Reading side-chain edits in a minibinder for a bacterial TIR domain-containing protein

The target was a TIR domain-containing protein from Bacteria, and the binder was a minibinder of 94 residues. All structures and binding effects described here were computed, and none was measured in a laboratory.

Target sequence: MPDVFISYATTDGGIADFVHKHLSTDGLNVFMAGISLSPGVPWSQEIRSKLDISPWVIFLASEAACCSPYVQQELGMALHGNKHVIPIVWDMEPSRLPGWIKELQAVDLRRATLDQIREKFTEIANVIKQDKTNGWLIAGALLGALIYLASRK
Starting binder sequence: MSEEEIRRAIEEGRREDARLLASARSSDPSYRRRKSAERALEIFELVAEVYRDGPAGEEAARLRESGDLRSPTDAFFLLEILLSRERARRRRRR

The two are predicted to dock like this:
């Protein structure tokens, strides 16, 4: 059962691998789902069921991922309810995020060094681990603090 | 050398690393790590030279010295980030 679901465009595989490695090293069960860039190709039923049971979603928000016709549909439908969604940007203005994703506060890596990026993912992992122990309300408050601190540079 | 050629080299390096990880012949983690680190180092040197007058080149050179290039995942991530930032910088004319 995944602790975290990583949603990413298949062309962003290196970034997805990095996130997977660092969250898994912290002991989280991580599921990766590549979003096809081909129009009209939906997620498989297995991918959807993994998303349904994952309490945390990390969305790697490249232009490629945001241009996928299924991003808003699949993520929006699957995230209705009690999921926490963390958009990550590294070269895109957060204001260009599509749809309901724009309403979320993104973790902004555009000016972060590699060391700062590692620290941010360590903090994300800690928030998710606290959620497993203390419940979703505490994790929500910690996520808000994390996003605020990440945006300071 | 164009930005697209560098991006293709990064993707090819990642695919080769994934094949080494999945291959029964590559059950030796030292071999996989060494082979992928050599490929990543070649691409870091290319980025440092091609973009030497900008922040991507400076960071590529610095990360080679201070980063853990023995982790292929970190190395290819760094390369993707540097190229993405350089592409965004070139689109912003300031």
């Amino acid at each position: 059962m995944p602790d975290v679901f990583i949603s990413y465009a298949t062309t962003d595989g290196g970034i997805a691998d990095f996130v997977h490695k660092h969250l898994s090293t912290d002991g989280l069960n991580v599921f990766m789902a590549g979003i096809s860039l081909s129009p009209g190709v939906p997620w498989s039923q297995e991918i959807r069921s993994k998303l349904d049971i994952s309490p945390w979603v990390i969305f790697l928000a490249s232009e490629a991922a945001c241009c996928s016709p299924y991003v808003q549909q699949e993520l929006g439908m699957a995230l209705h309810g009690n999921k926490h969604v963390i958009p990550i940007v590294w070269d895109m203005e957060p204001s260009r995020l599509p749809g309901w994703i724009k309403e979320l506060q993104a973790v902004d890596l555009r000016r972060a060094t590699l060391d700062q990026i590692r620290e941010k993912f360590t903090e994300i992992a800690n928030v998710i681990k606290q959620d497993k122990t203390n419940g979703w309300l505490i994790a929500g408050a910690l996520l808000g603090a994390l996003i605020y601190l990440a945006s300071r540079k | 050398m164009s930005e697209e050629e560098i991006r293709r080299a990064i993707e090819e390096g990642r695919r080769e690393d994934a094949r080494l990880l999945a291959s029964a012949r590559s059950s030796d983690p030292s071999y996989r790590r060494r082979k992928s680190a050599e490929r990543a180092l070649e691409i870091f040197e290319l980025v440092a030279e091609v973009y030497r007058d900008g922040p991507a080149g400076e960071e590529a050179a610095r990360l080679r010295e201070s980063g853990d290039l023995r982790s292929p995942t970190d190395a290819f991530f760094l390369l993707e980030i540097l190229l993405s930032r350089e592409r965004a910088r070139r689109r912003r004319r300031r």

In the starting model, the binder laid its fourth helix across two target helices and the loops beside them. F77 sat in the greasy center, against the target's I15, F18, L114 and I117. On one side, T73 touched D17, F18 and K21, while D74 packed on F18, formed salt bridges with K21 and R118, and hydrogen-bonded to H22. Further along the helix came E80 near G14 and I15, I81 against I15 and W90, S84 and A88 against D91, and R85, whose side chain hydrogen-bonded to the backbone of L109, R110 and A112. Other parts of the binder added R14, which packed on G13 and G14 and paired with D17, L63 and L78, which both touched L114, and S71, which hydrogen-bonded to K21. Each variant below was compared with the working design, meaning the best one up to that point.

The first variant changed E to L at position 80, on the fourth helix. It ranked far lower than the starting design, which stayed the working design. E80 had packed on the target's G14, and its side chain had hydrogen-bonded to the backbone of G14 and I15. Leucine's nonpolar side chain cannot make such bonds, which may account for part of the drop. The model gave no trustworthy placement for the variant, so its new contacts cannot be described.

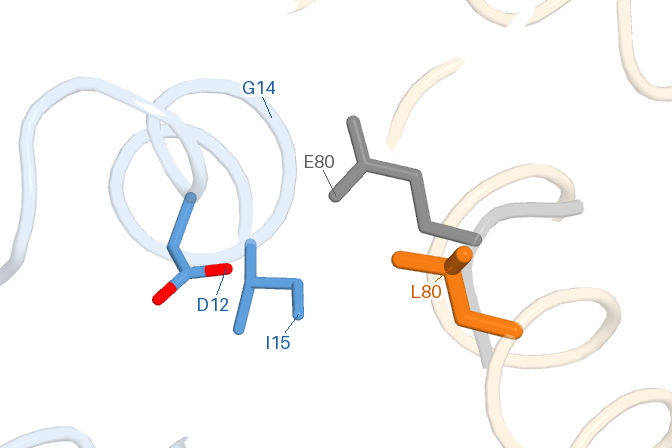
Position 80 with the old side chain in gray, the new one from E80L in orange, and the target's D12, G14 and I15 in blue. Here and below, any dashes link polar atoms that lie close in one sampled model; some don't hold up in repeat predictions, and the text doesn't count them.

The next variant combined four edits: R to P at position 14, L to I at position 63, D to P at position 74 and F to R at position 77. It scored far below the working design and was set aside. The old side chains had included D74, with its charged partners K21 and R118, and F77, buried among I15, F18, L114 and I117. Putting a charged arginine among those nonpolar target residues probably hurt, but the four edits came together and no single one can be blamed. The predicted pose was too uncertain to read.

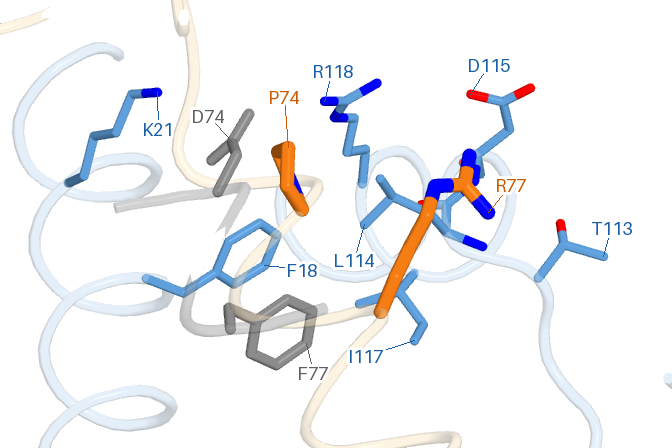
F77R and D74P, laid onto the earlier design's pose, near the target's F18, K21, L114, I117 and R118.

Another group followed: F to M at position 77, I to L at position 81, S to N at position 84 and R to F at position 87. This variant ranked lower, by a plain margin, and the working design did not change. F77 and I81 had covered the target's nonpolar patch, S84 had touched D91, and R87 had made no lasting contact. Methionine is nonpolar but lacks the aromatic ring of phenylalanine, which may have weakened the central packing. With an unreliable pose and four edits at once, that remains a guess.

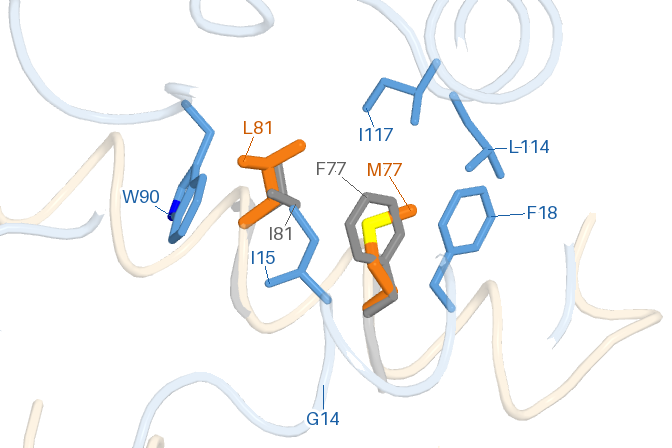
F77M and I81L near the target's G14, I15, F18, W90, L114 and I117.

A single edit came next, R to D at position 14 on the first helix. The variant was expected to reduce affinity greatly, so R14 was kept. That arginine had packed on the target's G13 and G14 and formed a salt bridge with D17. Aspartate reverses the charge, so it would probably repel D17 where arginine had attracted it. The model did not settle on a dependable position for the variant.

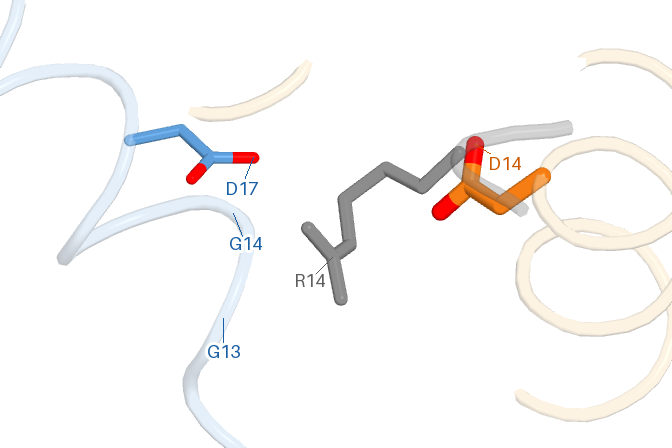
R14D, laid onto the earlier design's pose, near the target's G13, G14 and D17.

The following variant changed S to D at position 84, on the fourth helix. It ranked far higher and became the working design. S84 had only packed on the target's D91. In the new model, D84 packed on both W90 and D91 and hydrogen-bonded to W90, although it also sat close to the like charges of D12 and D91. The added contacts with W90 may have outweighed that repulsion, but the size of the gain is not fully explained by them.

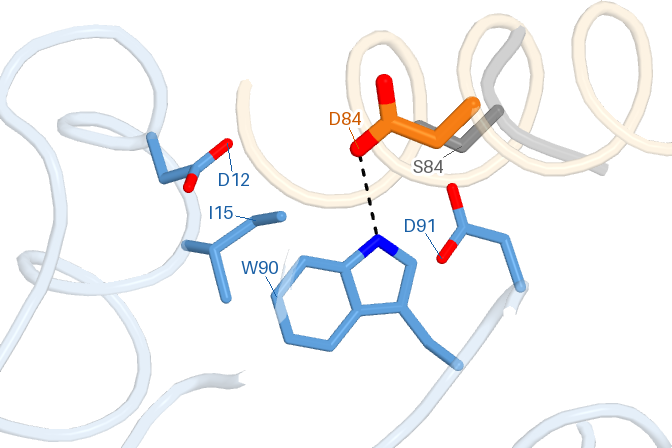
S84D near the target's D12, I15, W90 and D91.

Next came R to W at position 85, one turn of helix from the residues around F77 and I81. The variant scored far below the working design and was dropped. R85 had reached the target's loop, where its side chain hydrogen-bonded to the backbone of L109, R110 and A112. Tryptophan is bulky and uncharged and has much less capacity for hydrogen bonding, so it probably could not replace that set of bonds. No reliable pose was available to show what it did instead.

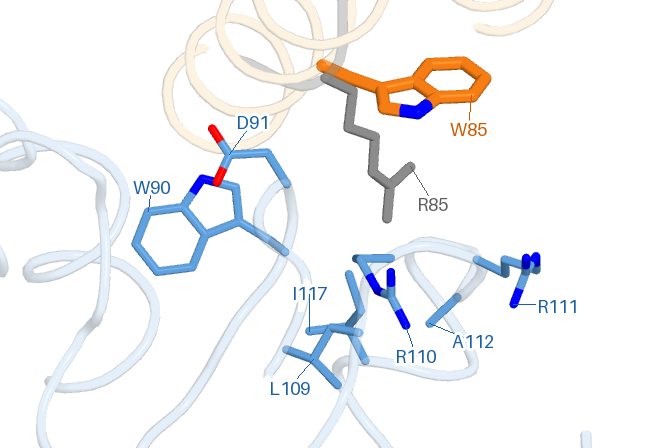
R85W, laid onto the earlier design's pose, near the target's W90, D91, L109, R110, R111, A112 and I117.

A set of four edits followed: R to P at position 14, D to F at position 74, E to D at position 80 and R to M at position 92. Predicted affinity fell sharply, and the working design stood. R14 now also hydrogen-bonded to the backbone of the target's G13, beside its salt bridge with D17, and D74 still paired with K21 and R118. Proline and phenylalanine carry no charge, so both sets of salt bridges would have been lost, a likely cause of harm. The smaller roles of E80 and of R92, which only grazed D91, cannot be separated out, and the pose was not dependable.

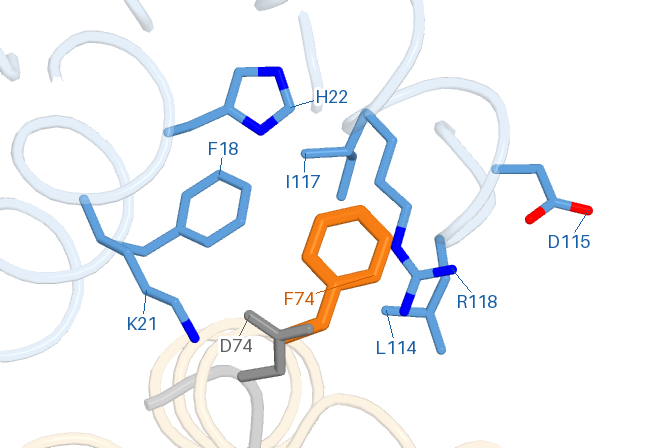
D74F near the target's F18, K21, H22, L114, D115, I117 and R118.

The binder's own G13, on its first helix, was then changed from G to A. This variant ranked higher and was carried forward as the working design. Neither the old glycine nor the new alanine made a steady contact with the target, so the contacts do not explain the gain. Any benefit may have arisen within the binder itself.

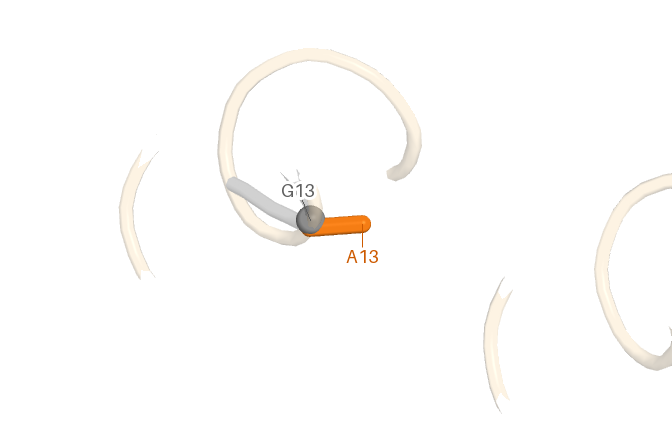
G13A on the binder, with no target residue close enough to be drawn.

At position 81, I to L was then made alone. The variant scored plainly below the working design, and isoleucine stayed. I81 had packed on the target's I15 and W90, whereas L81 kept only W90, and the neighboring E80 also lost its packing on I15. Leucine has the same size and greasiness but a different shape, so the poorer fit against I15 was a reasonable explanation.

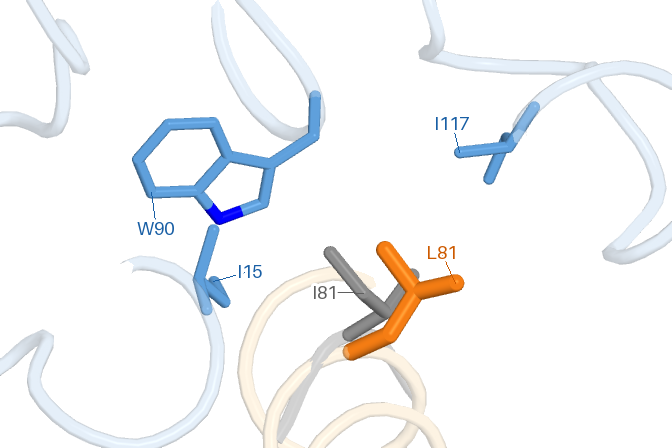
I81L near the target's I15, W90 and I117.

The next variant changed L to V at position 63, on the third helix. It was expected to enhance affinity, and the edit was kept in a new working design. L63 had touched the target's L114 in the starting model, but by this stage it made no steady contact, and neither did V63. Nothing at the interface accounts for the improvement.

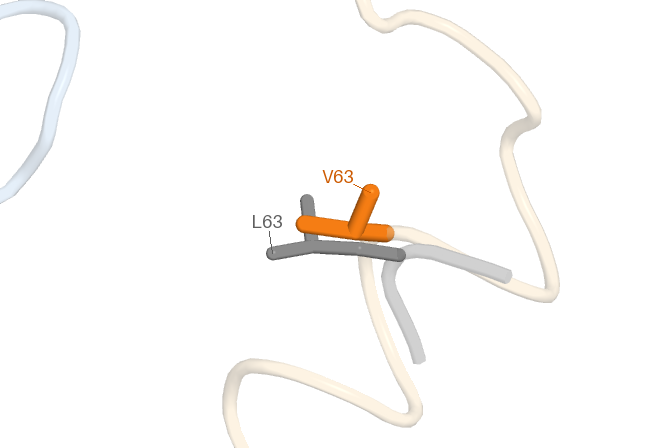
L63V on the binder, with no target residue close enough to be drawn.

Four edits to the fourth helix came together: F to W at position 77, E to Q at position 80, R to Y at position 85 and A to R at position 88. The variant ranked far lower, leaving the working design as it was. F77 had filled the nonpolar center, E80 and R85 had hydrogen-bonded to target backbone, and A88 had packed on D91. Tryptophan is larger than phenylalanine and may have been too big for the space, though the fault could lie with any of the four. The pose could not be trusted.

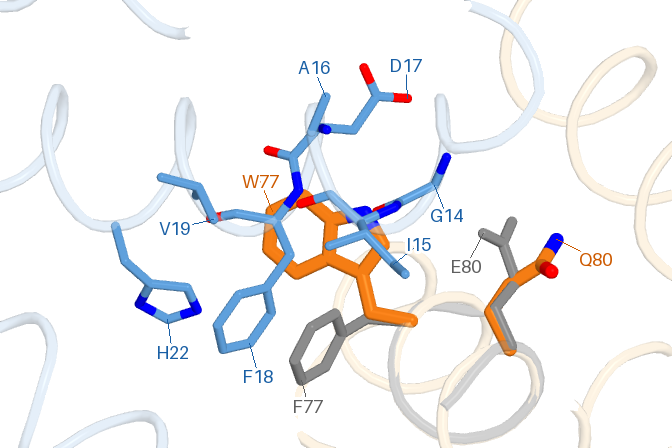
F77W and E80Q, laid onto the earlier design's pose, near the target's G14, I15, D17, F18 and H22.

Another group held S to E at position 30, S to D at position 71, E to F at position 80 and I to L at position 81. It scored above the working design and replaced it. D71 formed a salt bridge with the target's K21 where S71 had made a hydrogen bond, a swap that suits a positive partner. F80 still packed on G14 but gave up the hydrogen bond to its backbone, and L81 again touched W90 without I15. Elsewhere, L69 gained packing on L114, while R70 lost both a salt bridge with D115 and an unfavorable closeness to R118. E30 touched nothing on the target. The gain belongs to the group. It also showed that losing the bonds of E80 was not always costly, and that L81 was acceptable in this company.

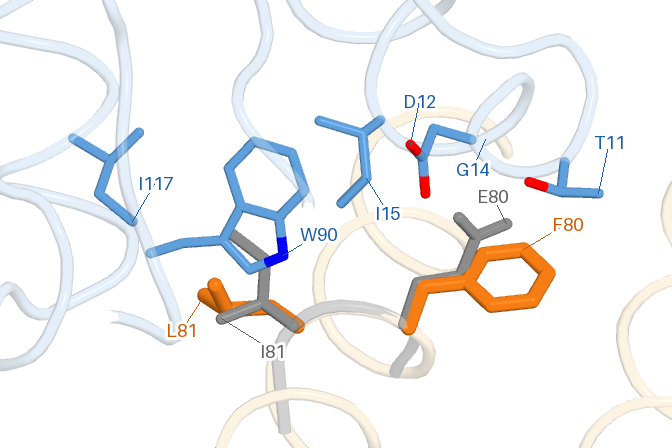
E80F and I81L near the target's T11, D12, G14, I15, W90 and I117.

The new aspartate in the loop was then changed, D to T at position 71. The variant was expected to reduce affinity greatly, and D71 stayed. Threonine has no charge, so the salt bridge with the target's K21 could not form, which probably contributed. The drop still looks large for one lost contact, and the uncertain pose offers no further explanation.

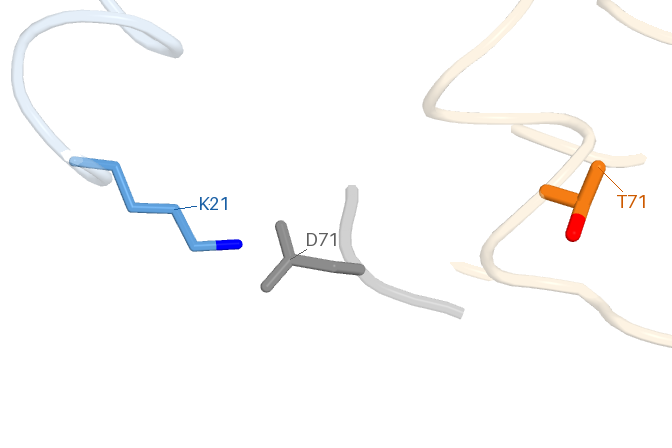
D71T, laid onto the earlier design's pose, near the target's K21.

Next, four edits were combined: E to L at position 11, L to M at position 69, D to W at position 74 and R to K at position 87. The variant ranked far below the working design and was not kept. E11 and R87 had made no steady contact, L69 had packed on the target's L114, and D74 had held K21, R118 and H22. Tryptophan is bulky and uncharged, so losing the salt bridges of D74 was a likely part of the problem, though it was not tested alone. The model gave no firm placement.

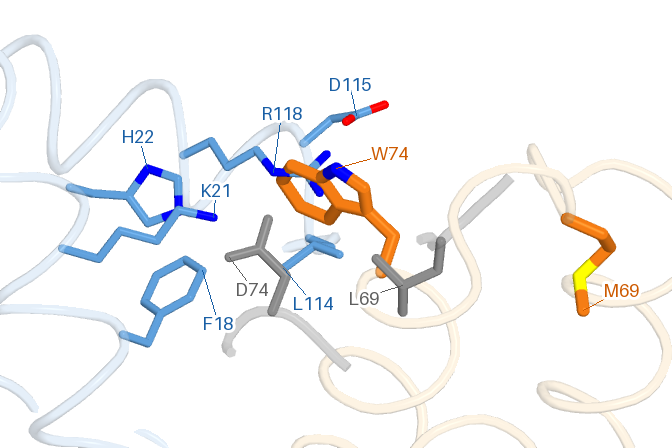
D74W and L69M, laid onto the earlier design's pose, near the target's F18, K21, H22, L114, D115 and R118.

The variant after that joined D to E at position 71, D to I at position 74, F to A at position 80 and R to Y at position 92. It scored far lower, and the working design held. Glutamate kept the negative charge facing K21, but isoleucine could not pair with K21 or R118, and alanine offered much less surface than F80 had laid against G14. Those two losses may have mattered, yet the edits cannot be told apart, and the pose was again unreliable.

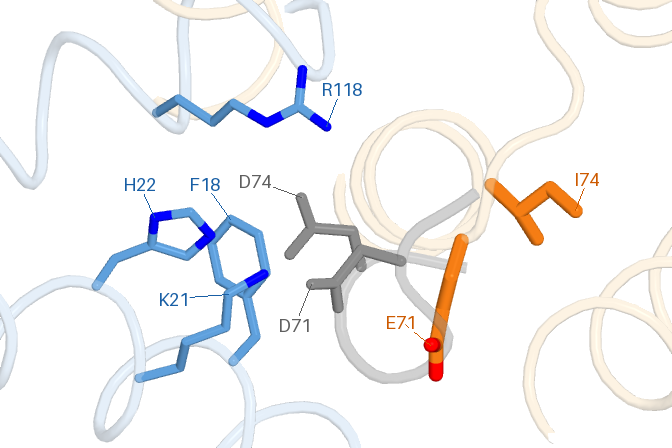
D74I and D71E, laid onto the earlier design's pose, near the target's F18, K21, H22 and R118.

The last variant carried D to L at position 71, D to L at position 74, L to V at position 81 and R to Q at position 85. It ranked far lower and was set aside. Two aspartates that had paired with the target's K21, one of them also with R118, became nonpolar, which probably removed much of the charge attraction. R85, by now also packed on R110, became a shorter, neutral glutamine, and V81 was smaller than the leucine that had touched W90. How much each edit cost is unknown, because no dependable pose emerged.

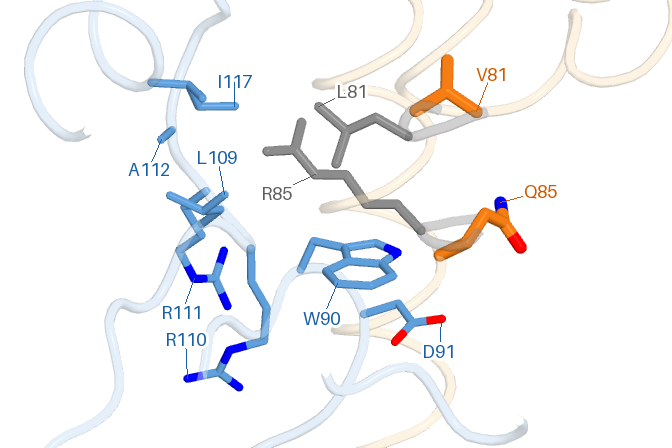
R85Q and L81V, laid onto the earlier design's pose, near the target's W90, D91, L109, R110, R111, A112 and I117.

The best design overall was therefore the one that combined S84D, G13A and L63V with the group S30E, S71D, E80F and I81L. It ranked far higher than the starting design, and its interface was predicted with confidence. It also showed R91 in a salt bridge with the target's E63.

Final binder sequence: MSEEEIRRAIEEARREDARLLASARSSDPEYRRRKSAERALEIFELVAEVYRDGPAGEEAARVRESGDLRDPTDAFFLLFLLLDRERARRRRRR

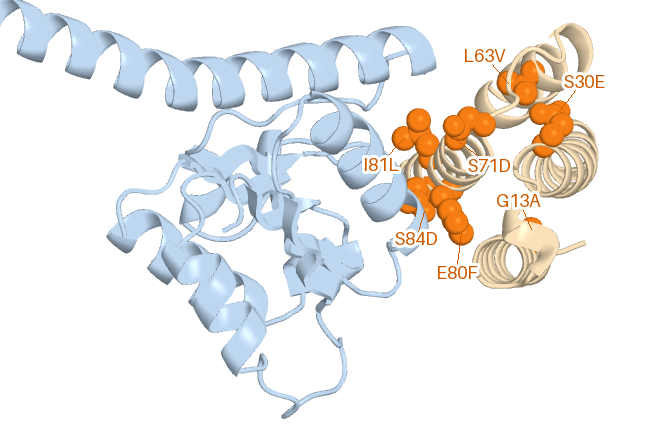
The whole final complex, with the target in pale blue, the binder in pale orange, and the side chains that differ from the start as orange spheres.

Taken together, the predictions favored a binder that matches a nonpolar center with charged residues around it. Position 77 carried the center: phenylalanine stayed against I15, F18, L114 and I117, and arginine, methionine and tryptophan appeared only in groups that ranked lower. Position 14 favored a positive side chain facing D17, since aspartate alone was far worse. Positions 71 and 74 favored negative side chains near K21, with R118 also in reach of D74. Threonine alone at 71 was far worse, while every replacement of D74 came in a losing group, so that lesson is likely but not isolated. Position 85 favored arginine, whose side chain bonded to the loop backbone, and tryptophan alone was far worse there. Position 84 favored aspartate beside W90, despite the nearby negative charges.

Other positions were less clear. At 80, leucine alone was far worse, yet phenylalanine belonged to a group that ranked higher, so neither polarity nor greasiness settles the matter. At 81, leucine was worse alone but accepted within that same group. The gains at 13 and 63 came without target contacts, a reminder that a useful edit need not touch the target. The predictions advise against reversing the charge at 14, removing it at 71, or giving up the arginine at 85, and they urge caution with any change at 74 or 77.